Q: The target is subunit H of an archaeal DNA-directed RNA polymerase: MPDKKAPEHELIPEHSIISKKEGEEILSTYKVSRLQIPKIKAKDAALDGMGAKAGDIVKVTRADGSVNYRLVV

The starting minibinder has 91 residues: SSSSSSDDDDDEGLTPELQKALNKAKNAVTAAQAGKISAGDVIKTAESVLKKLKKRKKELEKDPSKSNKDAIDNVDVHIDIVEEVIAKYAS

Predicted starting complex, target first:
Amino acid sequence: MPDKKAPEHELIPEHSIISKKEGEEILSTYKVSRLQIPKIKAKDAALDGMGAKAGDIVKVTRADGSVNYRLVV
Amino acid sequence: SSSSSSDDDDDEGLTPELQKALNKAKNAVTAAQAGKISAGDVIKTAESVLKKLKKRKKELEKDPSKSNKDAIDNVDVHIDIVEEVIAKYAS
Repeated sequence: MPDKKAPEHELIPEHSIISKKEGEEILSTYKVSRLQIPKIKAKDAALDGMGAKAGDIVKVTRADGSVNYRLVV
Repeated sequence: SSSSSSDDDDDEGLTPELQKALNKAKNAVTAAQAGKISAGDVIKTAESVLKKLKKRKKELEKDPSKSNKDAIDNVDVHIDIVEEVIAKYAS
């Protein structure tokens, strides 16, 4: 059970791993460097079972349609 | 100083000095996008950070235990990112 204040635990955001090449295209479209995006650990519970590797980009889609990207480290 | 975003403060293999250097490079890119500094200034900062990352990778490779492998992979990711920044601003 997560003990920290669960972030909108009733509305779990969708996480999907996109390839490095696809990630580069998306970051270029939004004019954002990988240095500027938040990081997420490969062992993070949100990525469990997904085979995330260091260097992957994770697309996080929330129920309101907002999209955020994170760098796997 | 107080920080409202510290999600990346516990990266494997990154010393506090490297984390600070990476933050400086991040801030340099942000400032360049805002028109506050030149591409040349970004490159100078990024090259300094890259040098430190490569040195750190070599230190970790001296003891390639399993725990250091994850640290090496993380440092490698940051090397790739910083090299990409240098290449982007050099063109």

Where do the two meet?

A: Binder helices 1 and 3 lie against a patch that includes target L35, A54, G55, L71 and V73, bordered by charged residues such as E24, R34, K39 and K43. From helix 3, binder V77 and I81 make nonpolar contacts, while T30 and Q33 on helix 1 hydrogen-bond to target Q36. All structures and binding effects here come from computation, not measurement. Each design is built on the best so far, called the reference, and compared with it.

Q: Binder L22, on helix 1, only grazes target L35. What does L22V do?

A: It comes out level in the prediction, so the reference stays. Valine grazes L35 too, suggesting that this position contributes little. Elsewhere, binder E12 loses its salt bridge to target K43 and binder V29 leaves target Q36, at no evident cost.

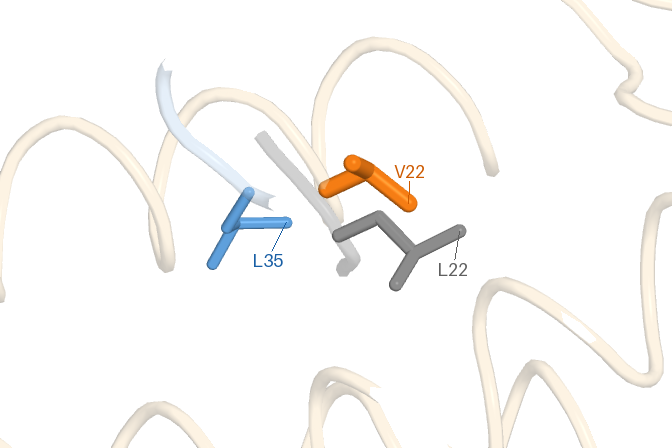
L22V beside target L35, with the old side chain gray, the new one orange and the target blue. The close-ups each come from a single predicted structure, whose polar contacts are dashed; a bond that most other predictions lack is treated as absent in the text.

Q: On helix 3, binder H78 lightly brushes target K39 and V73. How does H78D fare?

A: The score is about the same, and the swap is not kept. Aspartate forms a salt bridge with K39, while binder V29 loses contact with target Q36. The charge pair may only just repay the cost of shedding water.

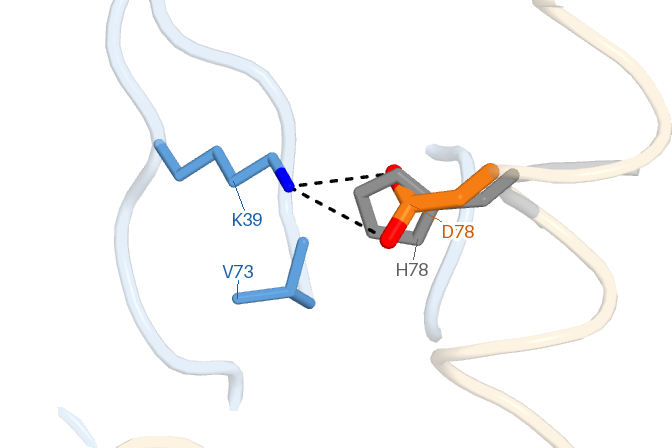
H78D with target K39 and V73.

Q: Binder N74, a turn earlier, just reaches target V73. What about N74S?

A: This design comes out ahead in the prediction and becomes the reference. Serine has the same marginal contact with V73, and the bridge from binder E12 to target K43 disappears. The contacts do not explain the gain.

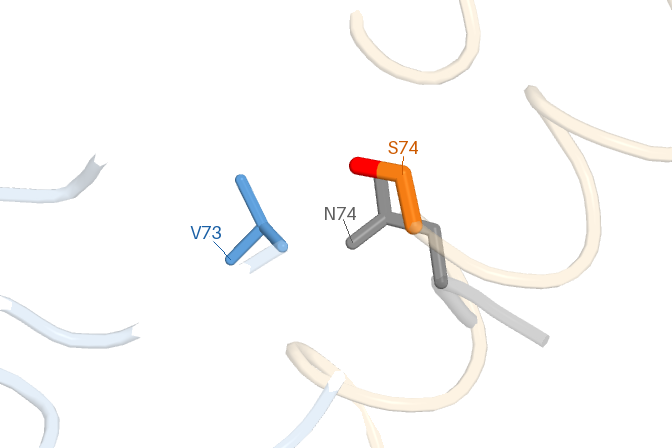
N74S next to target V73.

Q: Binder I81, on helix 3, rests against target R34, L35 and L71. What happens with I81P?

A: It is inferior by the score and is dropped. Proline keeps R34 and L35 but misses L71. Binder V77 also loses target G55 and L71, and binder H78 loses the packing it has on target V73 in the reference. Proline lacks the backbone hydrogen that a helix uses for bonding, so it probably distorts this stretch.

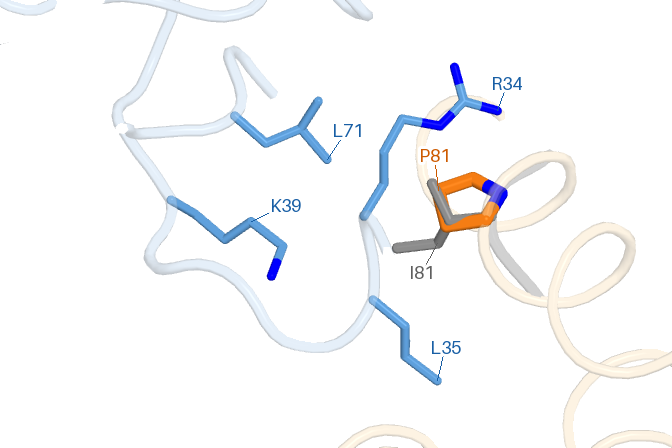
I81P among target R34, L35, K39 and L71.

Q: Binder V77 sits against target A54, G55 and L71. How does V77D do?

A: It falls far behind in the prediction, and valine stays. No reliable binding arrangement emerges, so there are no new contacts to read. A likely cause is that aspartate puts a charge on a largely nonpolar surface, with little to replace its surrounding water.

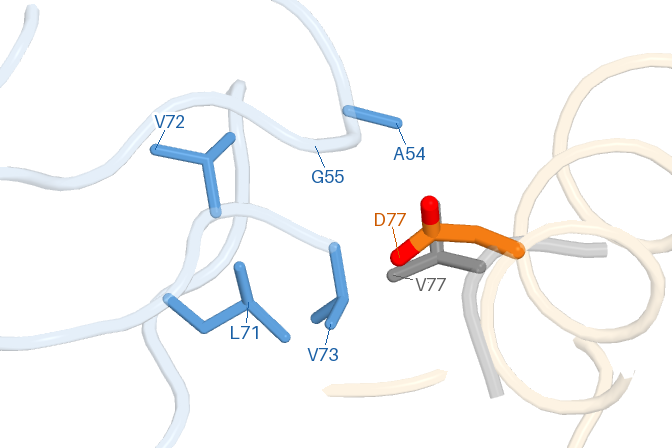
V77D with target A54, G55, L71, V72 and V73.

Q: On helix 1, binder K26 lies along target L35 and Q36. And K26H?

A: The prediction shows no real change, and the reference stands. Histidine keeps Q36 but gives up L35, which suggests that touching L35 from this position is dispensable.

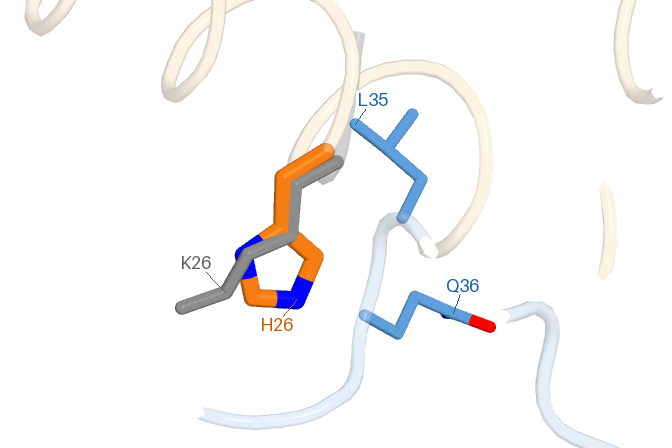
K26H beside target L35 and Q36.

Q: In the reference, binder H78 leans on target V73. What does H78R bring?

A: It ties by the score and is not carried forward. Arginine also leans on V73, so the hydrocarbon part of its side chain may stand in for the histidine ring.

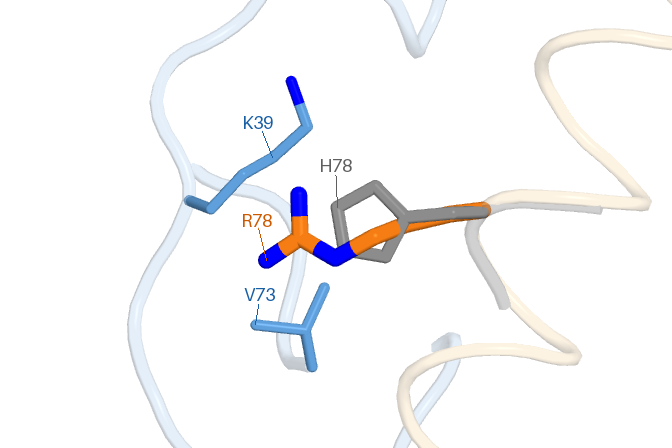
H78R near target K39 and V73.

Q: And H78N, replacing that same histidine on target V73?

A: That design comes out behind in the prediction and is set aside. Asparagine makes no lasting contact with the target, and binder V77 loses target L71. Aspartate here has a salt bridge and arginine has packing, so asparagine may suffer from offering neither.

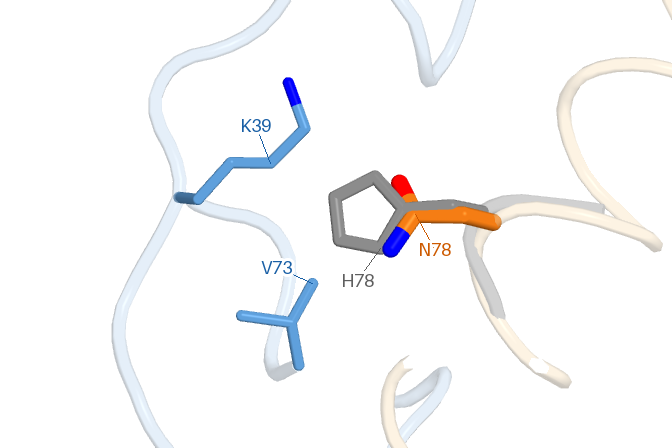
H78N near target K39 and V73.

Q: Binder D70, on helix 3, forms a salt bridge with target K43. What follows from D70Q?

A: The two designs are about even in the prediction, so D70 remains. Glutamine loses the bridge and finds no regular partner. The pair seems to add little, as is common for salt bridges exposed to water.

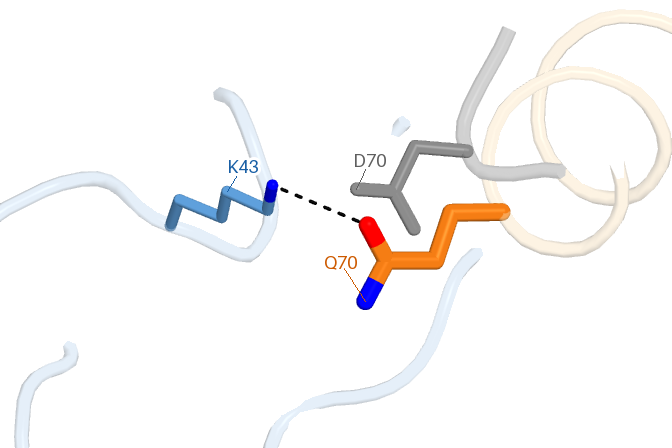
D70Q with target K43.

Q: What about K26E, I81A and E84R together? Binder K26 touches target L35 and Q36, binder I81 touches target R34, L35 and L71, and binder E84, on helix 3, pairs with R34.

A: The combination is superior by the score, and all three swaps enter the reference. Binder E26 keeps the contacts of the lysine. A81 retains target R34 and L35 but not L71, and neighboring binder V82 now meets L35. Binder R84 forms a salt bridge with target E24 and lies against R34 despite their shared positive charge. Alanine may let the helix settle closer, and arginine may suit the acidic E24, but this design alone cannot apportion the credit.

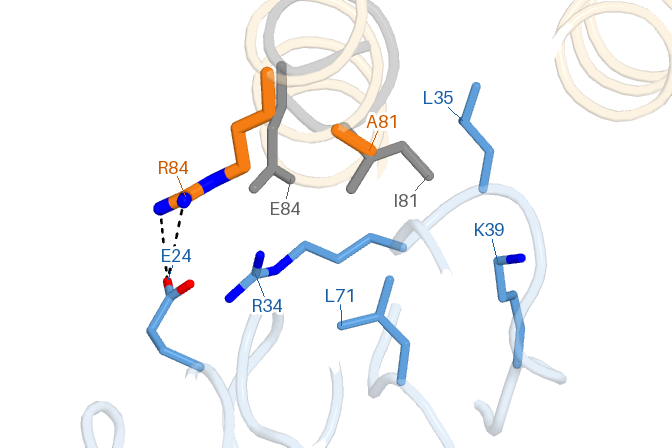
I81A and E84R with target E24, R34, L35, K39 and L71.

Q: Binder D73, on helix 3, skims target A54. Does D73N matter?

A: Not appreciably by the score, so the reference is unchanged. Asparagine skims A54 in the same way, and the charge at this peripheral position appears unimportant.

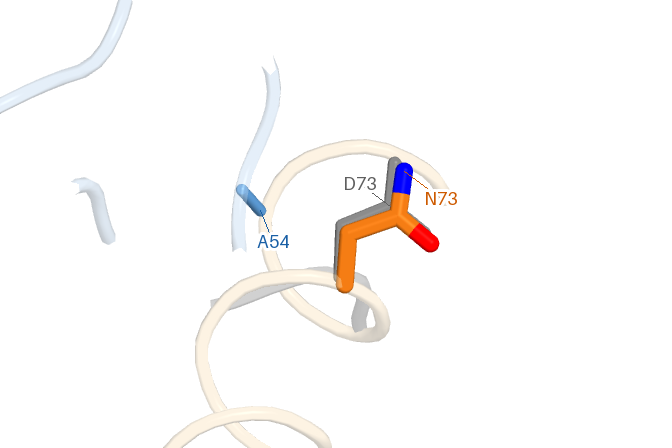
D73N beside target A54.

Q: Binder A81 is tucked against target R34 and L35. How does A81Y turn out?

A: It is far inferior by the score and is discarded. The prediction cannot place the binder with confidence. Presumably the tyrosine ring needs more room than there is between helix 3 and the target.

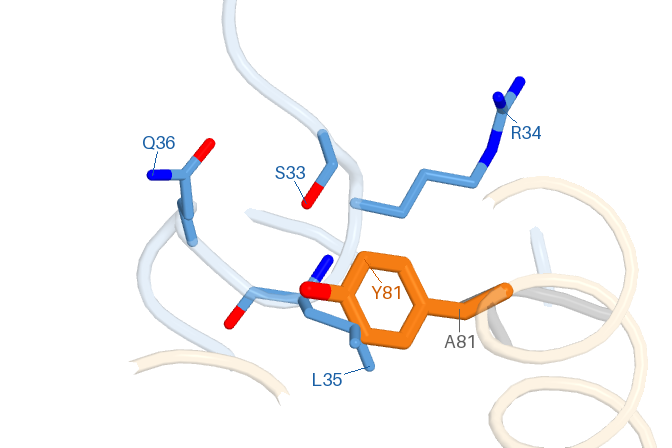
A81Y laid onto the earlier design's pose, with target S33, R34, L35 and Q36.

Q: Suppose L22N, E26T and A81W come together. Binder L22 grazes target L35, binder E26 touches target L35 and Q36, and binder A81 touches target R34 and L35.

A: This design lands far behind in the prediction, and none of its swaps is kept. Its position on the target is too uncertain to assign contacts. Crowding by tryptophan would agree with the tyrosine result, although the two helix 1 swaps could contribute.

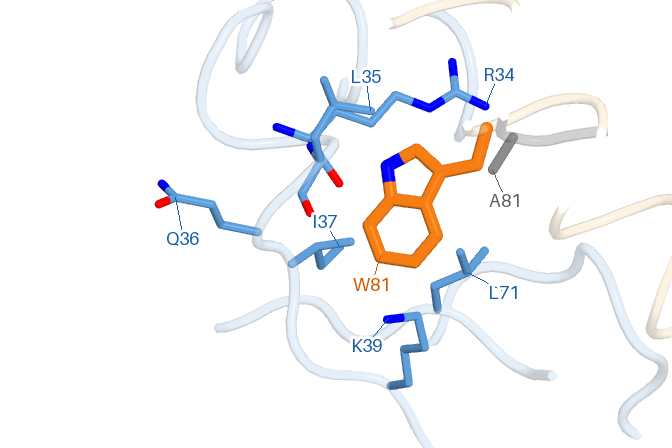
A81W among target R34, L35, Q36, I37, K39 and L71.

Q: Binder V77 now contacts target A54, G55, L71 and V73. What does V77T do?

A: It holds level in the prediction, and valine is retained. Threonine keeps L71 and hydrogen-bonds to the backbone of G55. It is uncharged and shaped much like valine, and the new bond may offset the reduced packing.

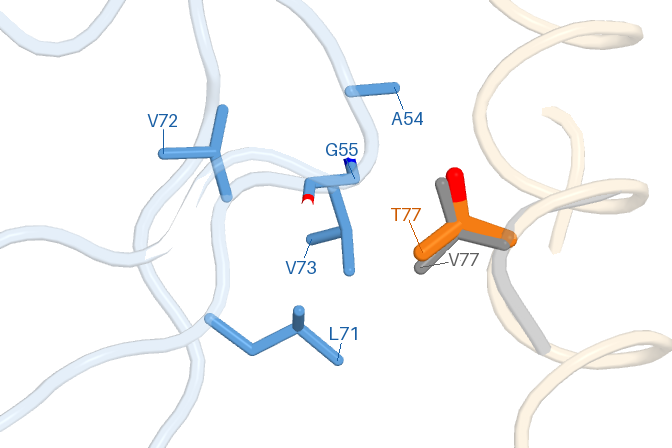
V77T with target A54, G55, L71, V72 and V73.

Q: Binder H78 still rests on target V73. What about H78Y?

A: The prediction puts it ahead, making it the new reference. Tyrosine lies against both V73 and target K39. Its larger ring probably covers the valine and the hydrocarbon stem of the lysine together, extending the packed surface.

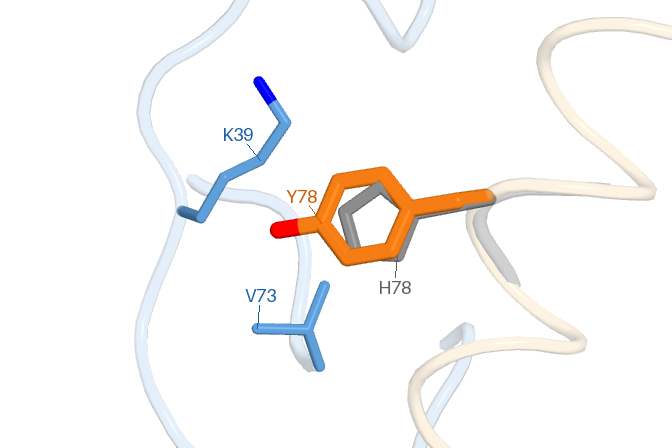
H78Y with target K39 and V73.

Q: Binder A81 touches target R34 and L35. What if A81I restores the starting residue?

A: The result is inferior by the score, so alanine stays. Isoleucine keeps both contacts and regains target L71, but binder V77 loses target V73 and binder V82 loses target L35. The larger side chain seems to prop the helix away from the surface. This single swap shows that alanine is favored over isoleucine in this setting, even though it touches less itself.

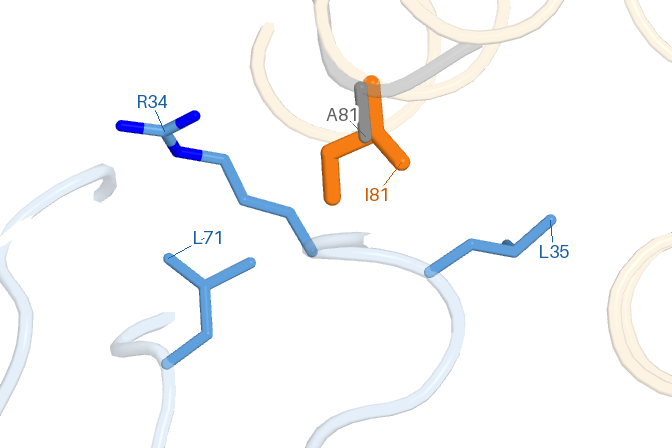
A81I beside target R34, L35 and L71.

Q: How do L18A, A81D and R84E fare together? Binder L18, on helix 1, has no persistent target contact, binder A81 meets target R34 and L35, and binder R84 pairs with target E24 while lying against R34.

A: They come out behind in the prediction and are not adopted. A18 remains out of contact. D81 and E84 both touch R34 and form salt bridges with it, D81 keeps L35, and binder S74 settles onto target V73. However, the E24 bridge is gone, binder V77 loses target G55, and binder V82 loses L35. The new charge pairs may not repay those losses, though no single swap can be blamed.

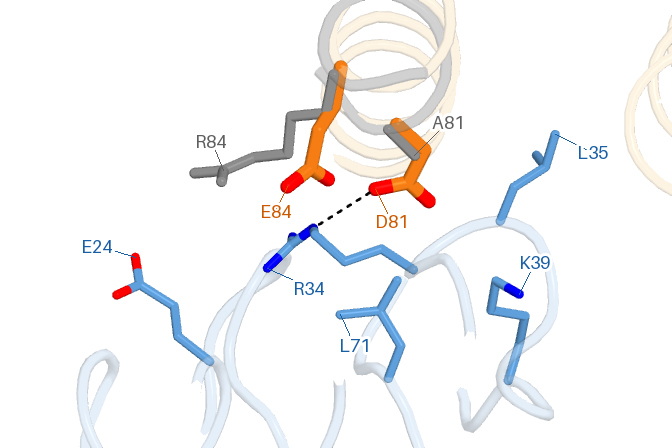
A81D and R84E with target E24, R34, L35, K39 and L71.

Q: What does V77K do, where the binder's valine covers target A54, G55, L71 and V73?

A: By the score it is far inferior, and the reference holds. There is no trustworthy model of the complex. With aspartate also faring badly and threonine tolerated, this spot appears to need a compact, uncharged residue, and lysine is both long and charged.

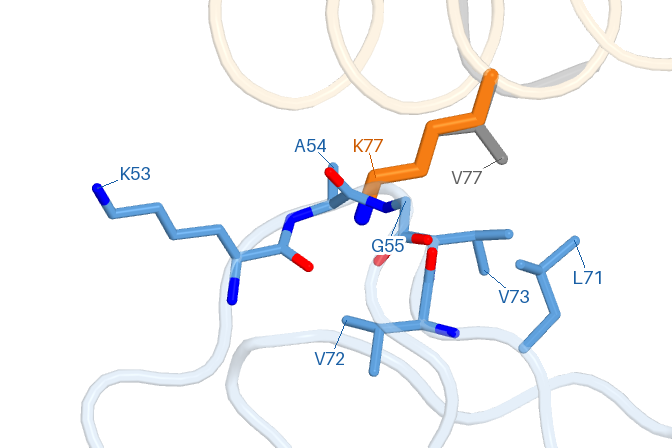
V77K laid onto the earlier design's pose, with target K53, A54, G55, L71, V72 and V73.

Q: And D11Q, S74Y and V77M together? Binder D11 is in a loop with no stable target contact in the reference, binder S74 brushes target V73, and binder V77 covers target A54, G55, L71 and V73.

A: The prediction leaves this design far behind, so it is dropped. No dependable placement emerges. Tyrosine and methionine both add bulk to the contact face of helix 3, which makes crowding plausible, but the three swaps cannot be separated.

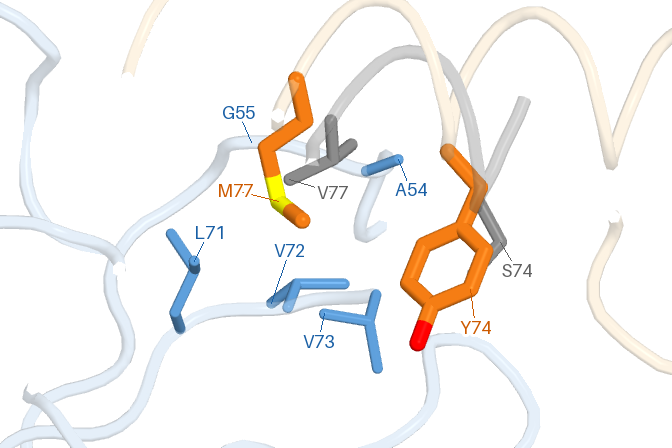
V77M and S74Y with target A54, G55, L71, V72 and V73.

Q: Which design is best overall?

A: It is the one carrying K26E, N74S, H78Y, I81A and E84R: SSSSSSDDDDDEGLTPELQKALNKAENAVTAAQAGKISAGDVIKTAESVLKKLKKRKKELEKDPSKSNKDAIDSVDVYIDAVERVIAKYAS

It comes out far ahead of the start in the prediction, with a confidently modelled interface.

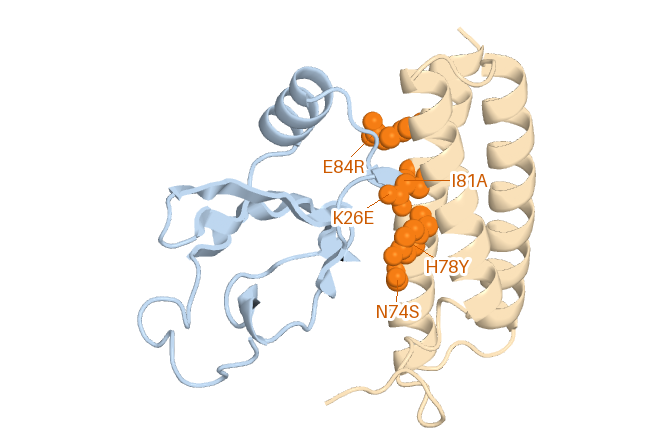
The final complex, with the target pale blue, the binder pale orange and side chains that differ from the start as orange spheres.

Q: What does this target want from a binder?

A: The predictions favor a closely seated helix 3. Binder position 77 suits a compact, uncharged residue facing target G55 and L71, either valine or threonine. Position 78 does best with tyrosine across target K39 and V73. Position 81 favors alanine against target R34 and L35, with binder V82 and V85 also gathered around L35. Serine is preferred to asparagine at binder position 74, for reasons that remain unclear.

On helix 1, the favored design places E26 and V29 against target Q36, while binder T30 and Q33 hydrogen-bond to that glutamine, and Q33 also bonds to the backbone of target K31. Positions 29, 30 and 33 are never varied, so their importance is untested. Binder R84 pairs with target E24, though both R84 and E26 are favored only as part of a combination.

The predictions argue against either charge at binder position 77, asparagine at 78, and proline or bulky side chains at 81. Adding a salt bridge at 78 or removing one at 70 changes little, so they appear to favor close fit along helix 3 over extra charge pairs.